# Mutational analysis of a minibinder against a zeta toxin domain

The target was a zeta toxin domain-containing protein from Burkholderiales, possibly represented by a single domain. Its site comprised the N-terminal helix, several β-strands, and neighbouring helices and loops.

Target sequence: MVDSYLAATICDFLRQELLASGRDFTFETVMSHGSKVDFMREAQRRGYRTYLYFIATGDADINIDRVDQRVALGGHPVDPATVRQRYERSIALLLQACEAANRAYVFDNSGQAHQMLAEVTDGDELTLHSDTLPAWFTGSALWQAFQA

Starting minibinder, 94 residues: QSALLALLPGRSEEEVEEFAELALERAEVDEDGEIIYFITEDALLGSPPARVDEDYFQIFADKEKEDDGEDAEERRERKEREGFERAMRRMAEW

Folding the sequences together gives this model.
């Protein structure tokens, strides 16, 4: 196993190689830094269409508890402060990520099943897919941008 | 891979190749016959995928091809459907 810096370095390299190759690809990340949004913008500049699928829970304490349960089953720990920081940063970046996506789909995963909340087209049209919107979504910069 | 070796001093070519293989999941083939690569950091970290524990992004990047114009919208819609179905399958693995 490798540490998180080495893992990020390897995956950043692979993403750049695939981008240069002109091949289709997907990647999965906890988006806690704007570099992934920058990557999406670069892909669009190079003639790619980008599709974003964002999944979040109701609050960071849910994520921390799920990580703790995984560690109890033998998984590798993640510092709770890191989990909380990632949670906060990912939601803060959601608007920018949607603006860098040709289509974005936003899901809530607080319960046992994923629930689609909204769809954003070309960063400028939001379509709701749920009658109930959790507080993390209505408090997000994404939601606020479309309420103006 | 030699650029990656430069970023990882003290690692052998064999180690770097192993890390790259661990970072890529089994590829899928789309309706056009193109290979869709999956890049995941979680395999390198030795932990369950982040999608089971934390907020998570999946990004699908589809390179637009030069087309004849008549099929461009149909191709785009198909790629969107394939990508959405792929994302739903990944979520179901949780």

All structures and binding changes described here were computational predictions rather than experimental observations. In each round, a script mutated the running best, which was replaced only when a variant was predicted to surpass it.

## 1. Arg76Trp

Arg76Trp, in the binder's fourth helix, was predicted to diminish binding. The arginine had rested against target Arg49 despite their shared positive charge. Tryptophan removed that pairing, but the variant could not be placed reliably on the target, so its contacts offered no explanation.

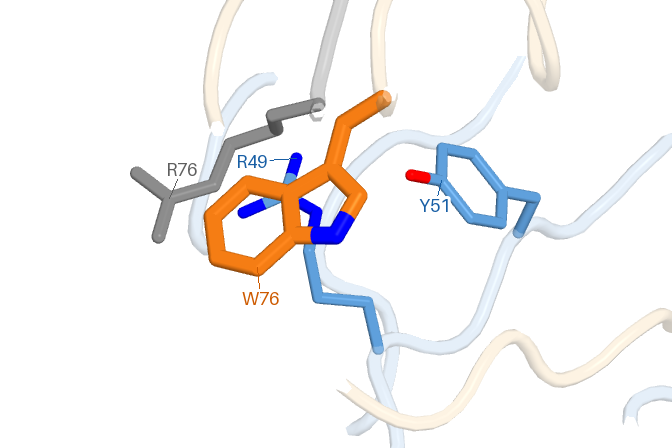
Arg76Trp near target Arg49 and Tyr51, with the old side chain in gray, the new in orange and target residues in blue. Only one of the repeated predictions is pictured each time, with dashes for its possible hydrogen bonds; the description keeps to bonds found in a majority of the models.

## 2. Ala20Trp

Ala20Trp, in the second helix, left predicted binding essentially unchanged. Alanine had only grazed target Leu14, whereas tryptophan lay against both Phe13 and Leu14. Salt bridges formed elsewhere, but binder Leu24 lost its contact with target Leu14, suggesting that the large ring partly replaced existing packing.

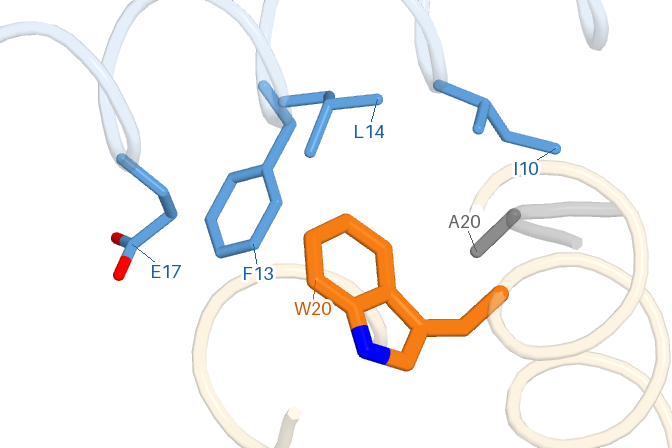
Ala20Trp beside target Ile10, Phe13, Leu14 and Glu17.

## 3. Asp53Gly

With Asp53Gly, in the loop preceding the third strand, the modelled interface held steady. Aspartate had contacted target Arg66 and Val67 and formed a salt bridge with Arg70, while glycine scarcely reached that helix. Binder Glu54 took over the bridge, which may have compensated.

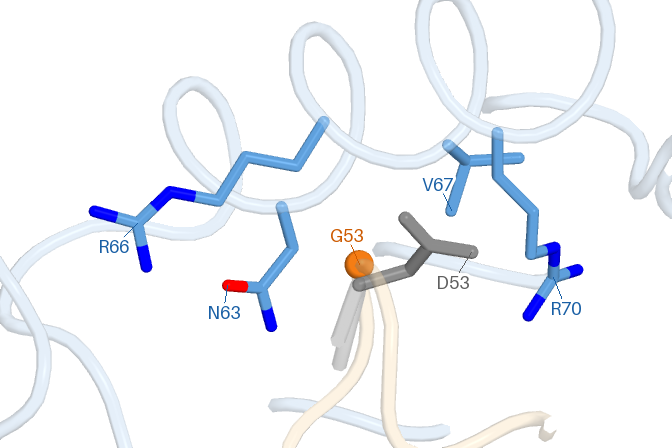
Asp53Gly with target Asn63, Arg66, Val67 and Arg70.

## 4. Glu64Leu

The Glu64Leu variant, altered in the loop after the third strand, was predicted to bind more weakly. Glutamate had lain against target Arg49 and made a backbone hydrogen bond with Gly47. Leucine kept only marginal contact, perhaps because an acidic side chain had helped hold this loop near the arginine.

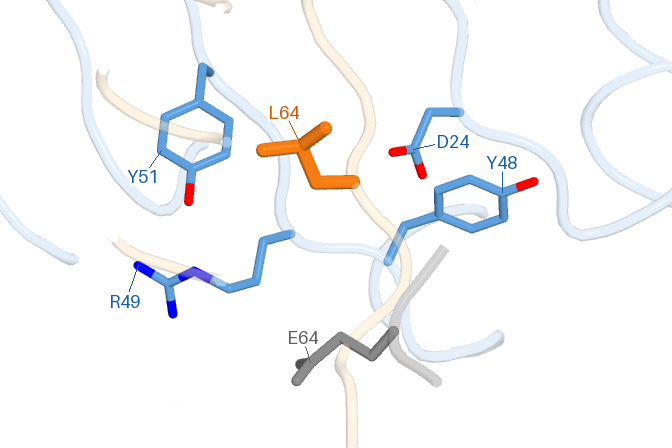
Glu64Leu near target Asp24, Tyr48, Arg49 and Tyr51, with the old binder superimposed on the new pose.

## 5. Ala87Tyr

Ala87Tyr, in the fourth helix, made little difference to predicted binding. Tyrosine retained alanine's contact with target Tyr53 and extended to Ile55, Phe107 and His114. Binder Met91, however, lost contact with target Ile55 and Phe107, so the two side chains appeared to compete for one surface.

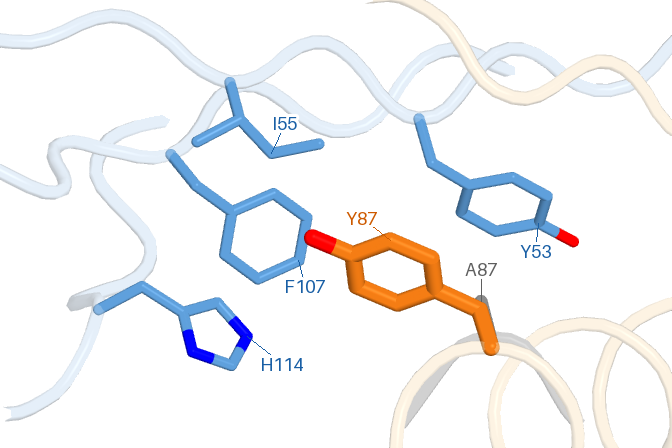
Ala87Tyr among target Tyr53, Ile55, Phe107 and His114.

## 6. Ile59Arg

The modelled interface deteriorated sharply with Ile59Arg, in the third strand. Isoleucine had nestled among target Phe27, Met40 and Leu52, with its backbone hydrogen-bonded to Thr26 and Phe27. No dependable binding arrangement emerged for arginine, plausibly because burying a charge among these nonpolar side chains was costly.

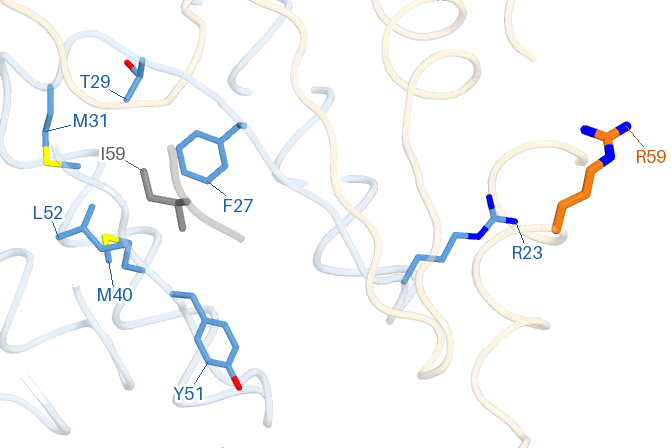
Ile59Arg superimposed on the earlier design's pose, near target residues including Phe27, Met31, Met40 and Leu52.

## 7. Ile39Gln

Ile39Gln, in the second strand, was predicted to diminish binding. Isoleucine had fitted against target Cys11, Leu14, Arg15, Leu18 and Phe27 while pairing its backbone with Thr26 and Glu28. Glutamine merely brushed Cys11 and Glu28, its polar amide probably a poor match for this largely hydrophobic junction of helix and strand.

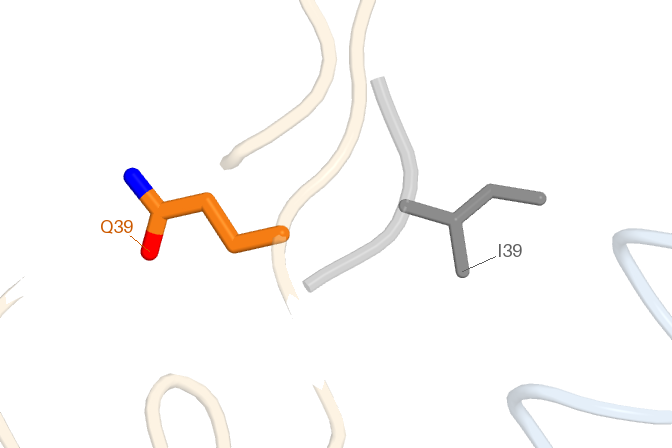
Ile39Gln with the old binder superimposed on the new pose and no target residues drawn.

## 8. Ala3Val/Glu80Met

The Ala3Val/Glu80Met variant was predicted to bind far more weakly. In the binder's first helix, Ala3 had touched target Phe13. In its fourth, Glu80 had contacted target Tyr51 and formed salt bridges with Arg49 and Arg103. The variant's placement was uncertain, and although loss of the negative charge was a plausible cause, neither mutation was tested alone.

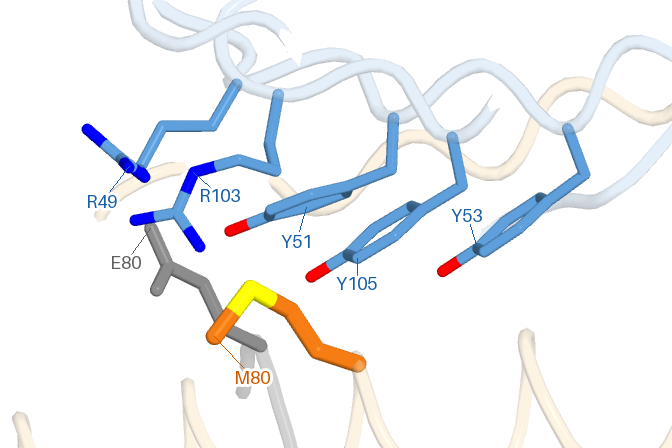
Glu80Met with target Arg49, Tyr51, Tyr53, Arg103 and Tyr105.

## 9. Met91Ile

Predicted binding stayed about level with Met91Ile, in the fourth helix. The shorter, branched isoleucine preserved methionine's contacts with target Ile55 and His114 but no longer reached Phe107. That particular contact therefore seemed dispensable.

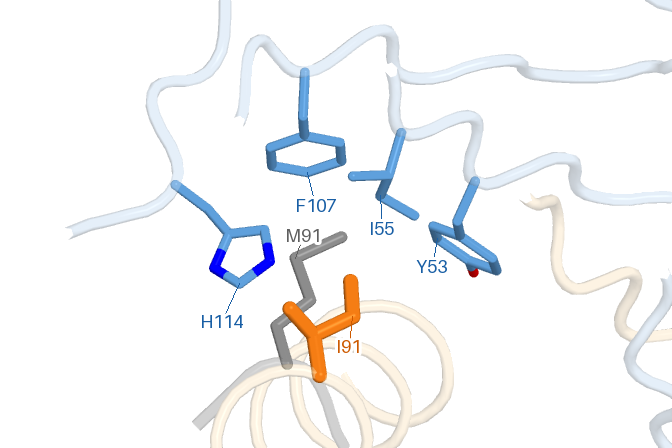
Met91Ile beside target Tyr53, Ile55, Phe107 and His114.

## 10. Lys63Arg/Glu80Leu

With Lys63Arg/Glu80Leu, the modelled interface deteriorated. Binder Lys63, in the loop after the third strand, had contacted target Gly22, Gly47 and Tyr48 and hydrogen-bonded to the Arg46 backbone. Arginine retained only a bond from its own backbone to target Asp24.

Binder Leu80 lay against target Tyr51, Arg103 and Tyr105 but could not reproduce glutamate's salt bridges. As in round 8, this suggested a role for the charge without isolating it.

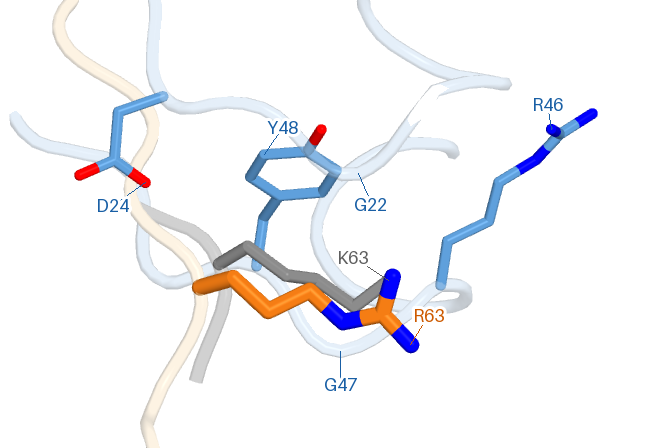
Lys63Arg with target Gly22, Asp24, Arg46, Gly47 and Tyr48.

## 11. Ile36Ala/Glu54Asp

Together, Ile36Ala/Glu54Asp were predicted to diminish binding. Ile36, in the binder's second strand, had covered target Asp24 and Phe25, while its loop residue Glu54 had touched target Val83 and formed a salt bridge with Arg86. Shortening either side chain could have broken these interactions, but no reliable complex was obtained and the effects could not be separated.

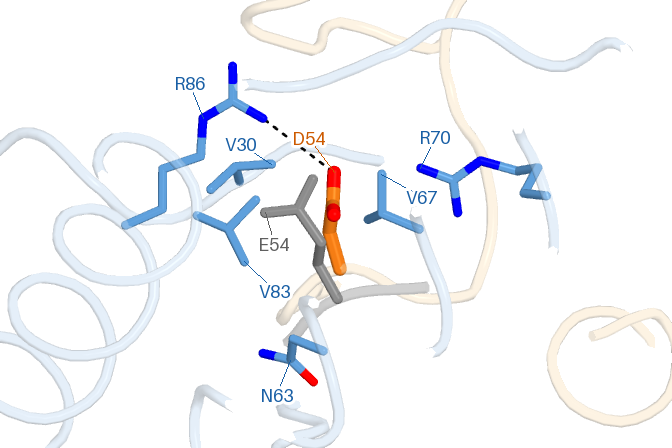
Glu54Asp near target Val30, Arg70, Val83 and Arg86, among others.

## 12. Ile39Asp/Thr40Trp

Ile39Asp/Thr40Trp caused the modelled interface to deteriorate severely, leaving no convincing bound arrangement. Aspartate put a charge where binder Ile39 had met the target's hydrophobic helix face, and tryptophan added bulk where the loop residue Thr40 had skimmed target Cys11 and Glu28. Round 7 made the loss of isoleucine a likely contributor, although crowding by tryptophan could not be excluded.

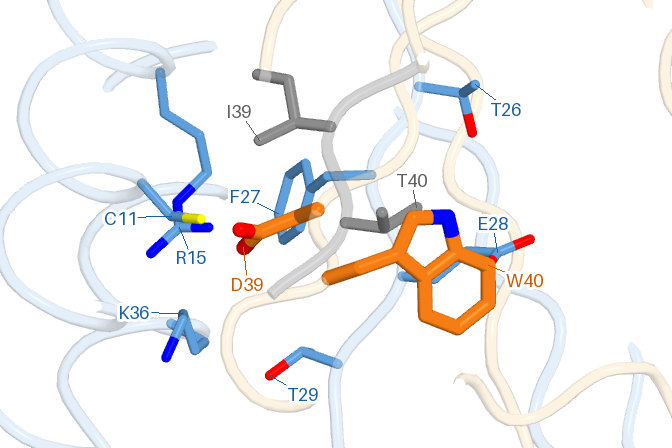
Ile39Asp/Thr40Trp superimposed on the earlier design's pose, near target residues including Cys11, Arg15, Phe27 and Glu28.

## 13. Arg51Lys

Arg51Lys, in the loop before the third strand, was predicted to bind about as tightly as the running best, still the starting design. Arginine's salt bridge with target Glu28 disappeared, and lysine made only glancing contact with Gln69. Either the bridge contributed little, or gains elsewhere, including a backbone bond from binder Tyr37 to target Asp24, offset it.

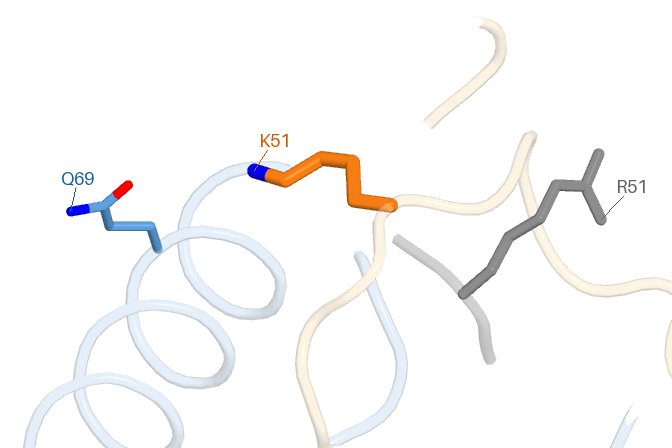
Arg51Lys near target Gln69, with the old binder superimposed on the new pose.

## 14. Asp55Pro/Ala61Pro

Asp55Pro/Ala61Pro, at either end of the third strand, was predicted to boost binding and became the running best. Binder Asp55 had contacted target Ala56 and Tyr87 and hydrogen-bonded to Thr57 and Asn63. Its replacement instead lay against target Met31 and Phe54, with a backbone bond to Thr29. Binder Ala61 had paired with target Phe25 and touched Tyr48, whereas proline there met Gly22, Asp24 and Tyr48.

The prolines thus took over contacts formerly made by binder Phe57 and Lys63, implying that the strand had slid by two residues. Proline restricts the backbone and lacks an amide hydrogen to donate, so it may have disfavoured the original pairing. Neither mutation could be credited individually.

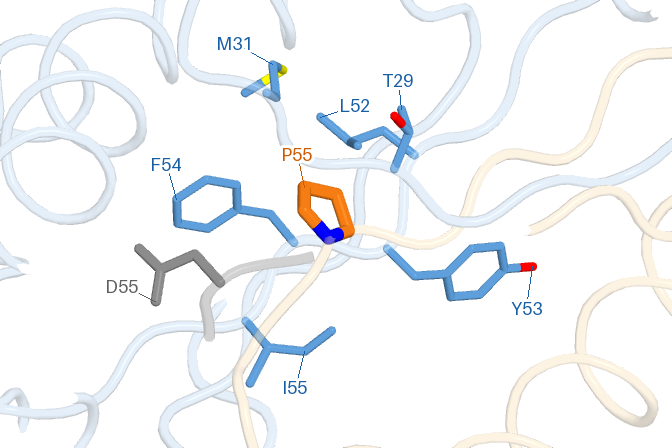
Asp55Pro near target residues including Thr29, Met31, Leu52 and Phe54, with the old binder superimposed on the new pose.

## 15. Ile36Tyr/Arg76Trp

Added to the proline-containing running best, Ile36Tyr/Arg76Trp was predicted to diminish binding greatly. Tyrosine contacted target Thr26 in place of Asp24 and Phe25, while tryptophan, like arginine, rested on target Arg49. Packing was also lost elsewhere, including between binder Gln58 and target Tyr51. Arg76Trp alone had been unfavourable in round 1, but its share of the loss in this altered complex remained unresolved.

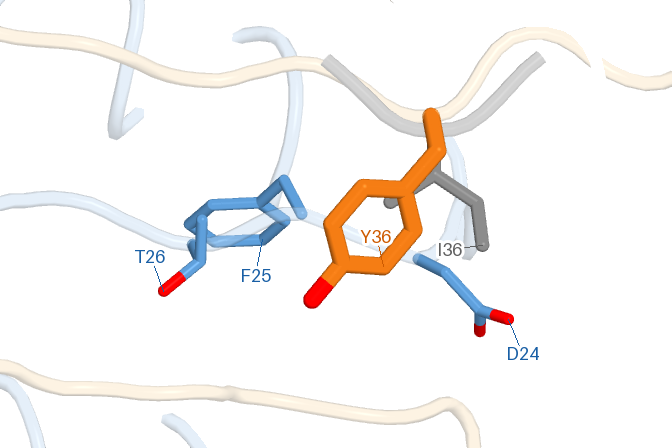
Ile36Tyr beside target Asp24, Phe25 and Thr26.

## 16. Asp53Asn

The modelled interface improved with the loop mutation Asp53Asn, which joined the prolines in the running best. After the strand shift, aspartate had touched target Ile55 and hydrogen-bonded to Asn109. Asparagine instead settled against target Ala56 and Tyr87, bonding to Asn63, Ser90 and the Thr57 backbone.

This was essentially the pocket that binder Asp55 had vacated. Since aspartate had once occupied it, the pocket evidently tolerated charge, but a neutral amide able to both donate and accept hydrogen bonds may have suited it better.

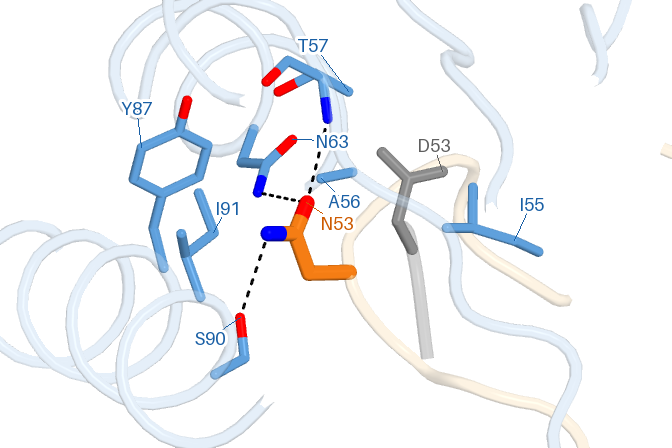
Asp53Asn among target residues including Ala56, Thr57, Asn63, Tyr87 and Ser90.

## The resulting design and the target's preferences

The overall best design carried Asp53Asn/Asp55Pro/Ala61Pro. It was predicted to bind far more tightly than the starting minibinder, and its interface was modelled with confidence.

Final sequence: QSALLALLPGRSEEEVEEFAELALERAEVDEDGEIIYFITEDALLGSPPARVNEPYFQIFPDKEKEDDGEDAEERRERKEREGFERAMRRMAEW

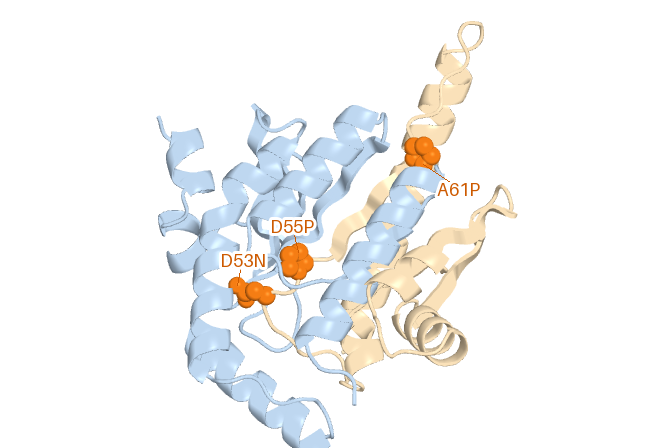
The final complex, with the target in pale blue, the binder in pale orange and the side chains changed by Asp53Asn/Asp55Pro/Ala61Pro as orange spheres.

The predictions favoured a binder that paired its strands with the target's and anchored them with hydrophobic side chains. Binder Ile39 faced target Cys11, Leu14 and Leu18, while the patch formed by target Phe27, Met40 and Leu52 received binder Ile59 initially and Phe57 finally. Binder Ile59 stayed in nonpolar surroundings, against target Phe25, Phe27 and Tyr48. The preferred arrangement combined prolines at binder positions 55 and 61 with a small, neutral hydrogen-bonding residue at 53.

At the periphery, the predictions favoured keeping binder Glu64 and Arg76 over hydrophobic replacements. Less certainly, because they were changed only in pairs, they supported an acid at binder position 80 facing target Arg49, and isoleucine at 36. Extra aromatic bulk at binder positions 20 and 87 brought no predicted gain, and conservative changes at 51 and 91 were tolerated in the starting design. The clearest features to avoid were polar or charged side chains at the binder's hydrophobic anchors, positions 39 and 59.